Engineer: The target is the ErfK/YbiS/YcfS/YnhG family protein from Sediminispirochaeta smaragdinae.

Target sequence: MIMSWNRREKKLVCGNRKIPCSCIVRNELNGWRPLANKPAQDEVVRSLPENIPYMPRPFPVGRWNVGRPVPRSHPYKAPYYIPTDAFQMLPRWELDDDGGYLRETEDMVRDEDYGLHCSSSNTTLGCIRITKEKDLLWMVEKINRTLDTGEKVYLEVAA

Starting minibinder: MKEIAVINQDARGDIGPVLRIPYDPDRDPAEVARATARRVARALRRLGYRVRIRATPDGFVVDLPDGSRFYVVPDPAFAR

A model of the two together, with the target as the first chain:
Amino acid sequence: MIMSWNRREKKLVCGNRKIPCSCIVRNELNGWRPLANKPAQDEVVRSLPENIPYMPRPFPVGRWNVGRPVPRSHPYKAPYYIPTDAFQMLPRWELDDDGGYLRETEDMVRDEDYGLHCSSSNTTLGCIRITKEKDLLWMVEKINRTLDTGEKVYLEVAA
Amino acid sequence: MKEIAVINQDARGDIGPVLRIPYDPDRDPAEVARATARRVARALRRLGYRVRIRATPDGFVVDLPDGSRFYVVPDPAFAR
């Protein structure tokens, strides 16, 4: 089974259905409003100097394997996460003293763990957000049925 | 290399940048996540916040009085 999504569109094709979705990525390049608790964020960043900073990007273009959906009890990503093997190489950034992105470096970071979920947030850090929980549950059922037959599931993402 | 993810969700529900913290793959992920949550809590206490650390099935949460929170999880997929 092949699911397909054009990043310019707000619907993903799965079987004979067009599923409402979004991939609105929160990062400094998109002009995000400051966090309401920015001073807390800045202090935590300073306390973890070993962190690996990178600029989040939308779900990468390509044809990716789709794994078996995983149940989540966490209120942010309940009831399921749909994993893929999608990844991209992104430049590591240098941060300023307040945790803002200062400049790219030559070091590359493998950015992975891109998938599909139904989040309470309107933005993601690169996953595809399925707008309605019932659509996610229908997709989970269809993916599970396909995988149970031994047939592979793919997600094709186009720009 | 294995990583712990630290994610700030402010009181309005906005998600901050994910902090990815590499750790020795021979260490227990739950132990590393707990230790990282304590570091987050100590940082917040330096600013005068009264915070709580909660264990969850996915890791730990550090709750602030204003309703914001920091998630500390060994599975970075949680953050996406």

Analyst: All structures and binding effects here come from computation, not measurement.

Engineer: The first mutant changes the binder's Arg12 to Ala and Phe70 to Met. What do the original residues touch?

Analyst: Arg12, in a loop, lies against the target's Arg33 and Ala36 and hydrogen-bonds to Pro34's backbone. Phe70, on a strand, covers target Ala40, Gln41 and Val44. The mutant is predicted to bind far worse, with no reliable placement. Either loss could be responsible.

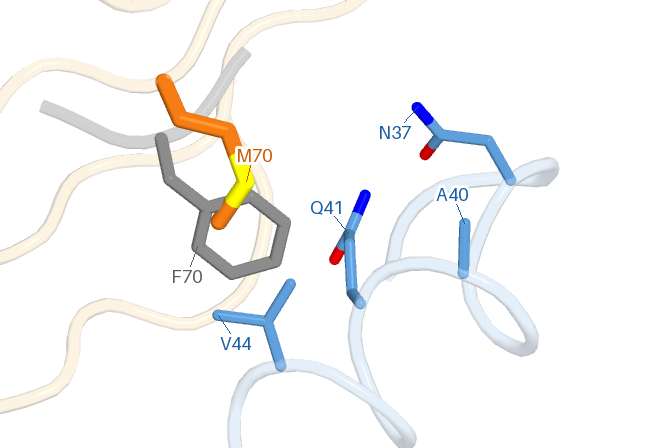
Phe70 to Met near target Ala40, Gln41 and Val44, with the old side chain gray, the new orange and target residues blue. Here and below, any dashes link polar atoms that lie close in one sampled model; the description keeps to bonds found in a majority of the models.

Engineer: What about Pro22 to Asp with Leu44 to Phe?

Analyst: The binder's Pro22 rests on target Glu50 and Ile52, and its helical Leu44 on target Ala40 and Val44. This pair is expected to hurt greatly, and the docking becomes uncertain. Aspartate might repel Glu50, or the ring might crowd the helix.

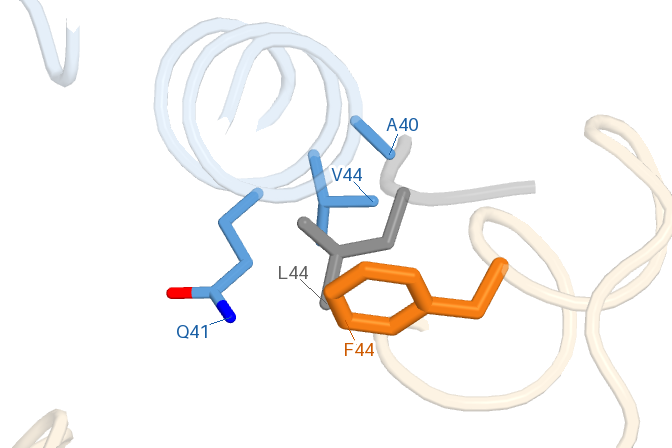
Leu44 to Phe, with target Ala40, Gln41 and Val44.

Engineer: And Arg12 to Asn alone?

Analyst: Binder Arg12 makes its loop contacts despite the like charge of target Arg33. The mutant underperforms in silico. Asparagine only grazes target Ala36, suggesting that arginine's reach outweighs the repulsion.

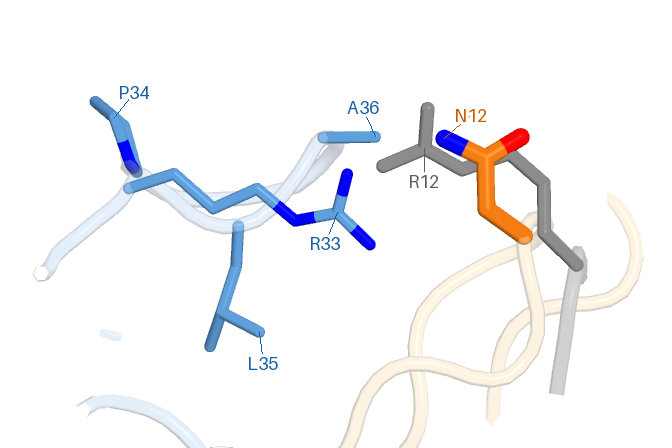
Arg12 to Asn beside target Arg33, Pro34, Leu35 and Ala36.

Engineer: How does Pro22 to Ala fare?

Analyst: It replaces the binder ring lying on target Glu50 and Ile52, and is predicted to be neutral. Alanine makes no lasting contact, so that packing seems dispensable.

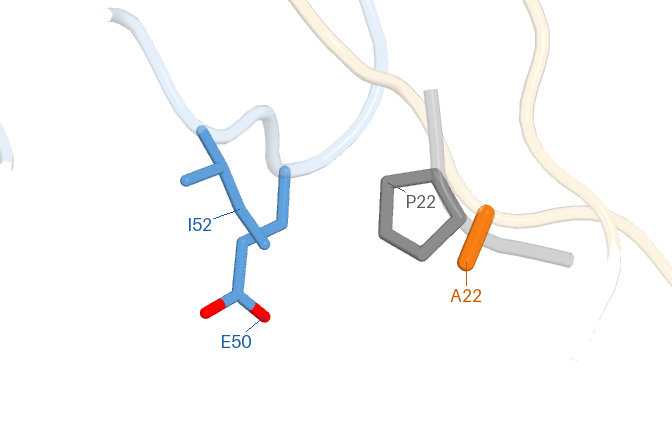
Pro22 to Ala, with target Glu50 and Ile52.

Engineer: Next are Ile21 to Tyr and Phe78 to Ala.

Analyst: The binder's strand residue Ile21 meets target Leu48, Glu50 and Asn51, while Phe78, in the tail, meets target His74 and Lys77. Together the edits are predicted to be strongly deleterious. Tyrosine lies on target Leu48 and Pro49, alanine hardly reaches the target, and binder Arg39 loses its salt bridge to Glu50. Both sites may contribute.

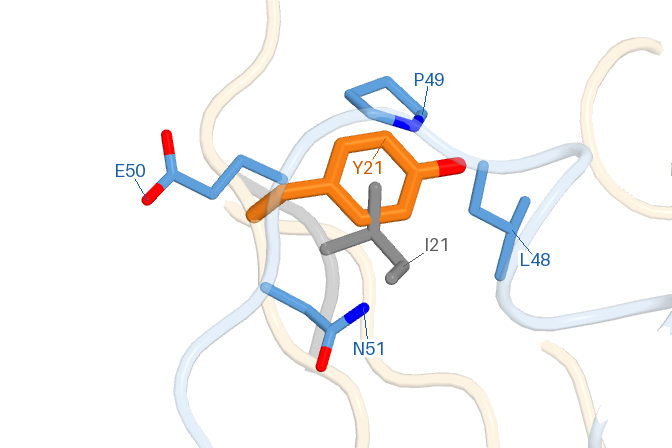
Ile21 to Tyr among target Leu48, Pro49, Glu50 and Asn51.

Engineer: What of Pro17 to Glu with Phe70 to Lys?

Analyst: Binder Pro17 skims target Leu35, Gln41 and Tyr101, and Phe70 covers the patch around target Val44. Predicted binding is much worse, and no convincing arrangement emerges. Burying charge on a largely nonpolar patch is a plausible cost, though the edits are not separated.

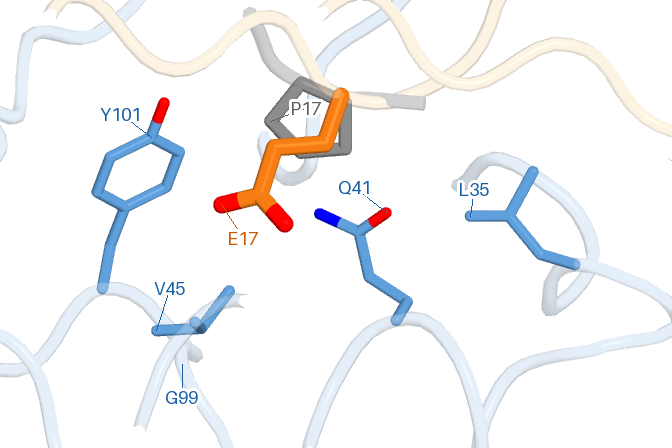
Pro17 to Glu, overlaid on the earlier pose near target Leu35, Gln41 and Tyr101.

Engineer: And Leu44 to Tyr with Arg80 to Ile?

Analyst: Binder Leu44 sits on target Ala40 and Val44. Its terminal Arg80 forms a salt bridge with target Asp111 and hydrogen bonds to Tyr54 and nearby backbone. The mutant underperforms badly in silico, without a dependable pose. Isoleucine cannot supply arginine's polar side-chain bonds, and tyrosine may be too bulky.

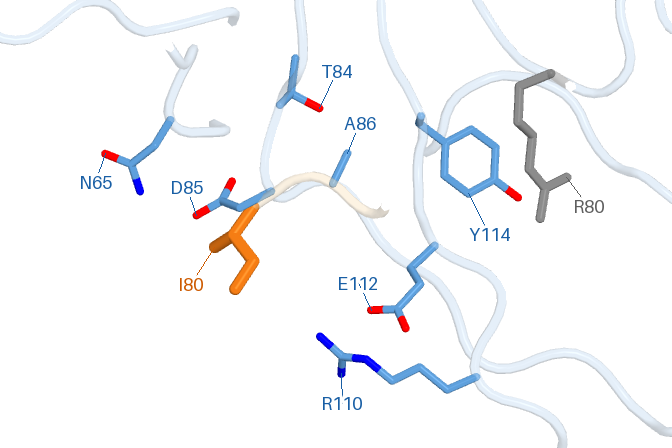
Arg80 to Ile, overlaid on the earlier pose near target Arg110, Glu112 and Tyr114.

Engineer: What does Ala43 to Leu do?

Analyst: Ala43, on the binder's helix, nestles against target Glu43 and Val44. The edit is expected to hurt. Leucine contacts target Ser47 instead, probably because the original space fits only a small side chain.

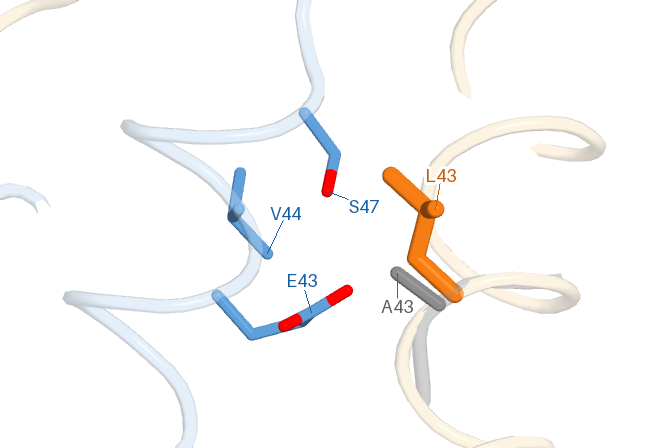
Ala43 to Leu, with target Glu43, Val44 and Ser47.

Engineer: How about Ile21 to Tyr by itself?

Analyst: Binder Ile21 touches target Leu48, Glu50 and Asn51. This mutant is predicted to bind worse. Tyrosine keeps those partners, but Glu50 loses contact with binder Pro22 and Arg39, so the ring may disturb its neighbors. The drop is smaller than with Phe78 to Ala included, implicating that edit too.

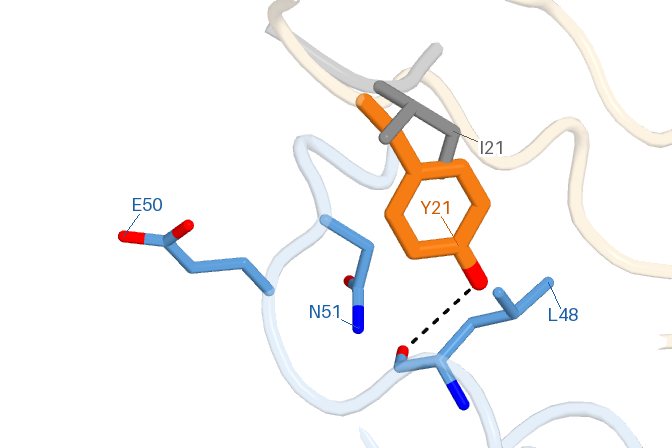
Ile21 to Tyr beside target Leu48, Glu50 and Asn51.

Engineer: Now Arg12 to Glu with Arg20 to Phe.

Analyst: Binder Arg12 lies along target Arg33. Binder Arg20 pairs its backbone with target Ile52, leans on Tyr54 and forms a salt bridge with Asp111. The combination is predicted to be deleterious. Glutamate gains a salt bridge to Arg33 but loses arginine's packing and hydrogen bond, while phenylalanine gives up Asp111. The new charge pair apparently cannot compensate.

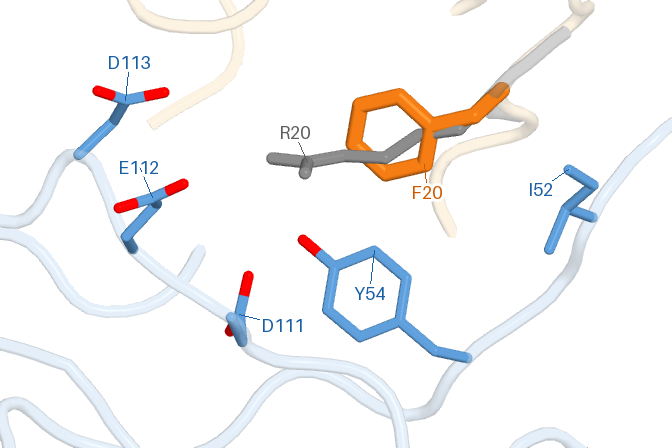
Arg20 to Phe near target Ile52, Tyr54 and Asp111.

Engineer: What happens with Val18 to Tyr?

Analyst: Val18, on a binder strand, touches target Leu125. The mutant performs about like the baseline in silico. Tyrosine adds packing and a hydrogen bond with target Tyr54, and the contacts do not explain why that brings no gain.

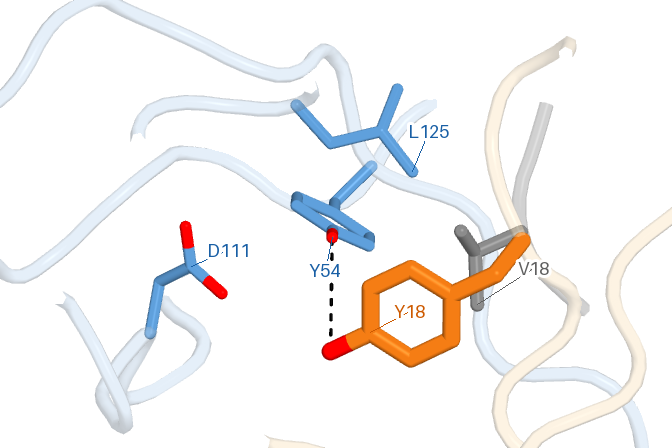
Val18 to Tyr, with target Tyr54, Asp111 and Leu125.

Engineer: And Ile15 to His?

Analyst: The binder's loop residue Ile15 only brushes target Arg26 and Leu35. This edit is expected to help, and the mutant becomes the baseline. Histidine rests on target Tyr76 and hydrogen-bonds to Ser120. A polar ring can do both, which may suit this site.

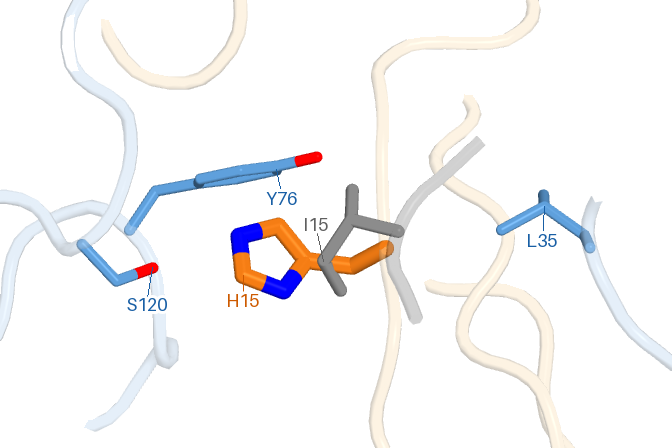
Ile15 to His, with the old binder overlaid on the new pose, near target Leu35, Tyr76 and Ser120.

Engineer: From there, what about Pro22 to Gln with Tyr49 to Met?

Analyst: Binder Pro22 now touches target Asn51 and Ile52, and binder Tyr49 touches target Ala40. The mutant underperforms the baseline in silico. The new residues keep Ile52 and Ala40, but the Asn51 contact at position 22 goes, as does binder His15's bond to Ser120. Those losses may contribute.

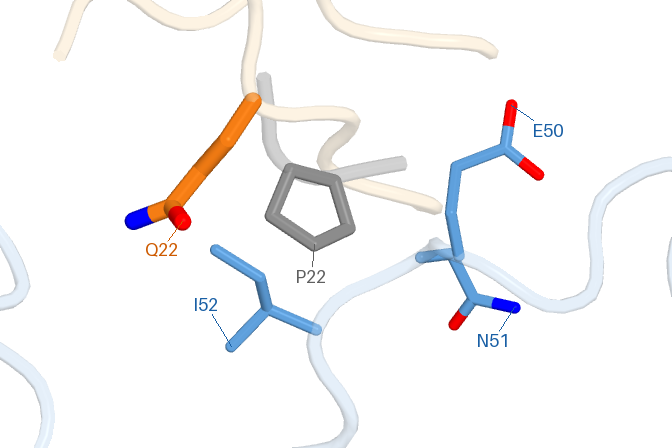
Pro22 to Gln beside target Glu50, Asn51 and Ile52.

Engineer: Next come Pro17 to Met, Arg20 to Leu and Ala79 to Leu.

Analyst: Binder Pro17 now lies on target Leu29 and Trp32. Arg20 pairs with target Ile52 and touches Leu125, while Ala79 grazes target Lys77 and Leu125. The mutant is predicted to bind better, and all three edits carry forward. The binder shifts, placing methionine against target Pro53, Tyr54, Met55 and Tyr101. Leu20 keeps the backbone pairing and meets Tyr54, while Leu79 stays peripheral. Better nonpolar packing is a likely reason, though no edit is isolated.

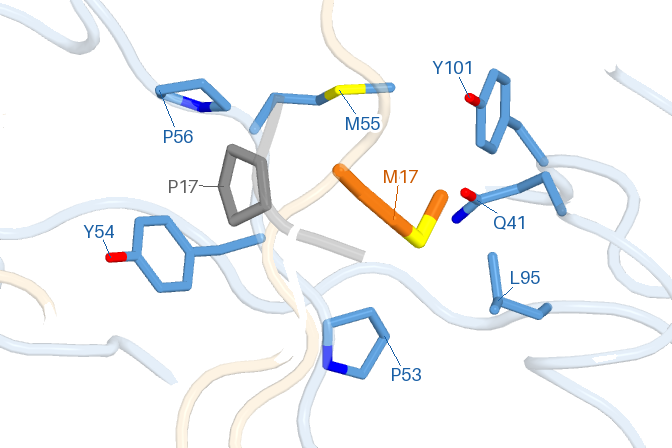
Pro17 to Met, with the old binder overlaid on the new pose, near target Pro53, Tyr54, Met55 and Tyr101.

Engineer: What about Leu20 to Arg, Arg46 to Phe and Ser68 to Thr?

Analyst: Binder Leu20 lies on target Ile52 and Tyr54, Arg46 bonds with target Glu43 and Ser47, and Ser68 hydrogen-bonds to target Asn37. These edits are expected to hurt substantially. Arginine keeps the strand pairing and reaches target Arg110's backbone, but phenylalanine and threonine lose their predecessors' polar bonds. Binder Asn8 also releases Asn37, so the cost may be shared.

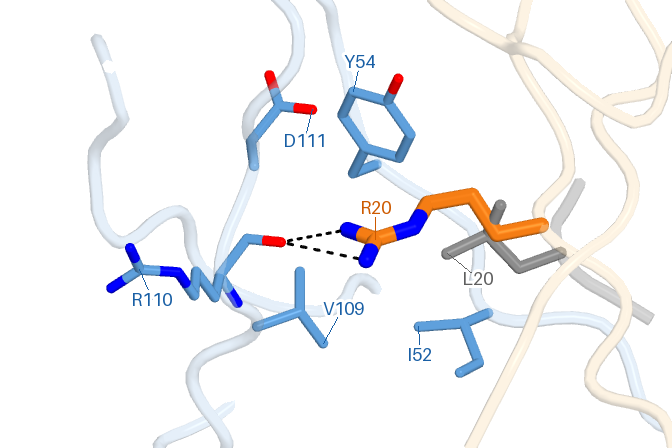
Leu20 to Arg near target Ile52, Tyr54 and Arg110.

Engineer: And Leu19 to Ala, Arg46 to Tyr and Ala77 to Gly?

Analyst: Binder Leu19 fits against target Val45, Asn51 and Pro53. Arg46 holds target Glu43 and Ser47, and Ala77 meets target Lys77 and Asp113. The mutant is predicted to bind far worse. The binder moves, the smaller residues make only glancing contact, and tyrosine touches Glu43 without a salt bridge. Lost packing and charge pairing probably both matter.

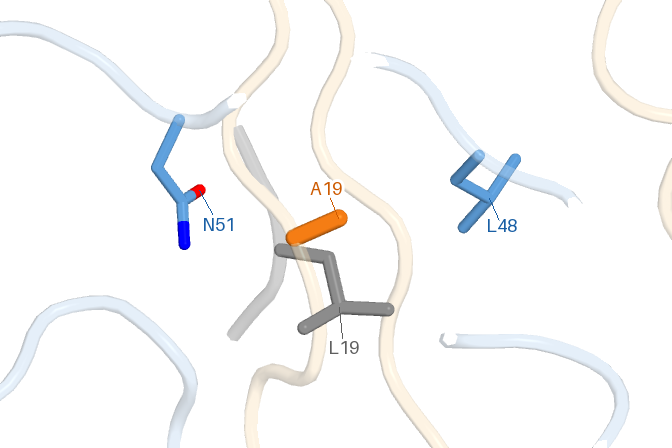
Leu19 to Ala, with the old binder overlaid on the new pose, near target Leu48 and Asn51.

Engineer: How does Thr56 to Leu compare?

Analyst: Thr56, in a binder loop, scarcely reaches target Tyr76. The edit is predicted to be neutral. Leucine settles against that ring, but the extra contact seems to add little.

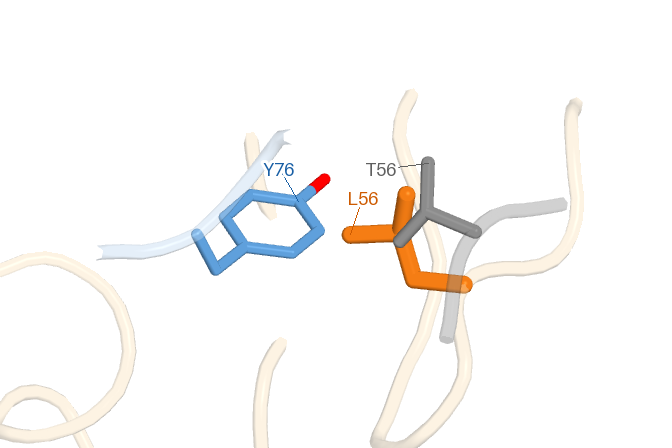
Thr56 to Leu beside target Tyr76.

Engineer: What of Gly16 to Trp with Asp66 to Thr?

Analyst: Binder Gly16 passes close to target Leu35 and Pro56, and binder Asp66 skims target Asn37. In silico, the mutant underperforms by a wide margin. Tryptophan contacts Leu35, threonine finds no stable partner, and the binder shifts, breaking its Asn8 bond to Asn37. The large ring may push it out of place.

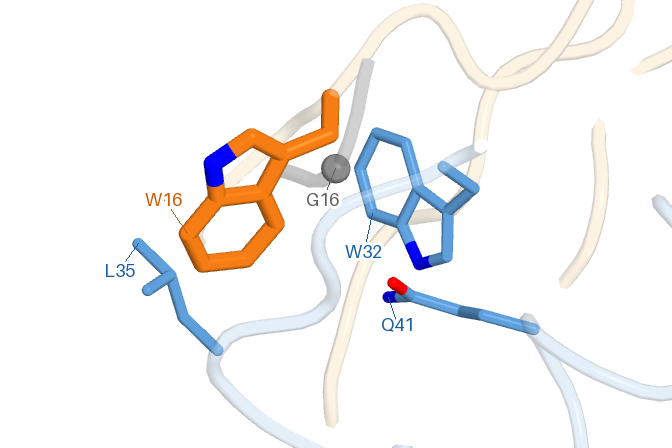
Gly16 to Trp, with the old binder overlaid on the new pose, near target Trp32, Leu35 and Gln41.

Engineer: And Leu19 to Ile with Arg39 to Ile?

Analyst: Binder Leu19 contacts target Val45, Asn51 and Pro53. Arg39, on the binder's helix, touches target Leu48 and bonds with Ser47 and Glu50. The pair is predicted to be beneficial and joins the baseline. Ile19 keeps the same partners, while Ile39 lies on Ser47 and Leu48 without the salt bridge. Branched nonpolar side chains may fit more snugly, but neither edit can claim the gain alone.

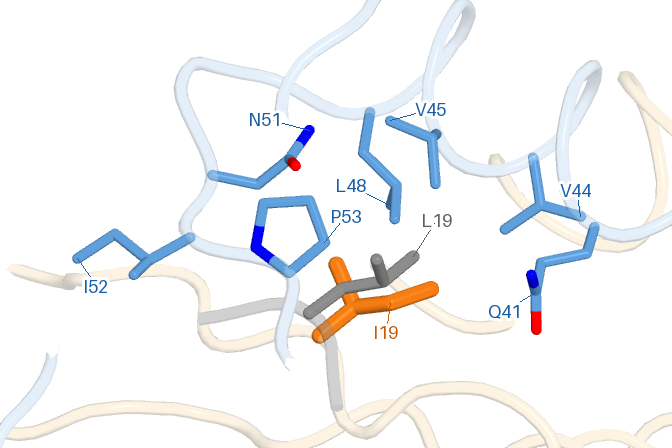
Leu19 to Ile near target Val45, Asn51 and Pro53.

Engineer: Which design is best overall?

Analyst: That one, which is predicted to bind far better than the start. It carries His15, Met17, Ile19, Leu20, Ile39 and Leu79.

Final binder: MKEIAVINQDARGDHGMVILIPYDPDRDPAEVARATARIVARALRRLGYRVRIRATPDGFVVDLPDGSRFYVVPDPAFLR

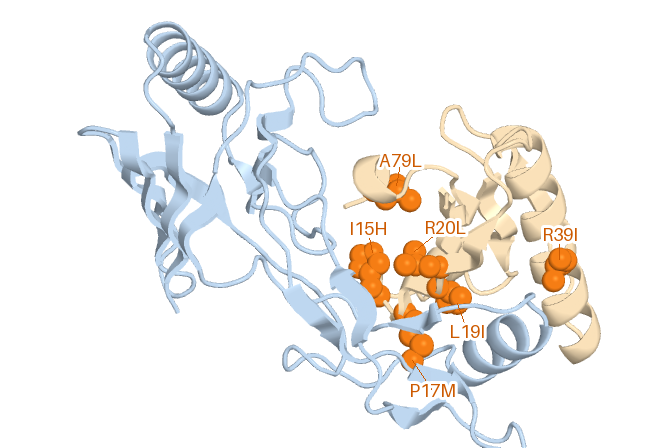
The final complex, with the target pale blue, the binder pale orange and side chains changed from the start as orange spheres.

Engineer: What does this target want from a binder?

Analyst: The predictions favor a strand whose backbone pairs with target Ile52 and Tyr54, carrying nonpolar side chains at binder positions 17 and 19 through 21. Beside it, binder Ile39, a small Ala43, Leu44 and Phe70 cover the target surface from Ala40 to Leu48.

Polar contacts surround this core in the model. Binder Arg12 reaches target Pro34, Arg46 pairs with target Glu43, and Arg80 with target Asp111. Histidine is favored at binder position 15, although in the final pose it meets target Arg26's backbone and Leu125.

The predictions argue against extra bulk at binder positions 21 and 43 and against shortening Arg12. Less certainly, since these edits come in combinations, they disfavor large rings at 16 and 44, charge at 17 and 70, shrinking 19 or 78, and removing the arginines at 46 and 80.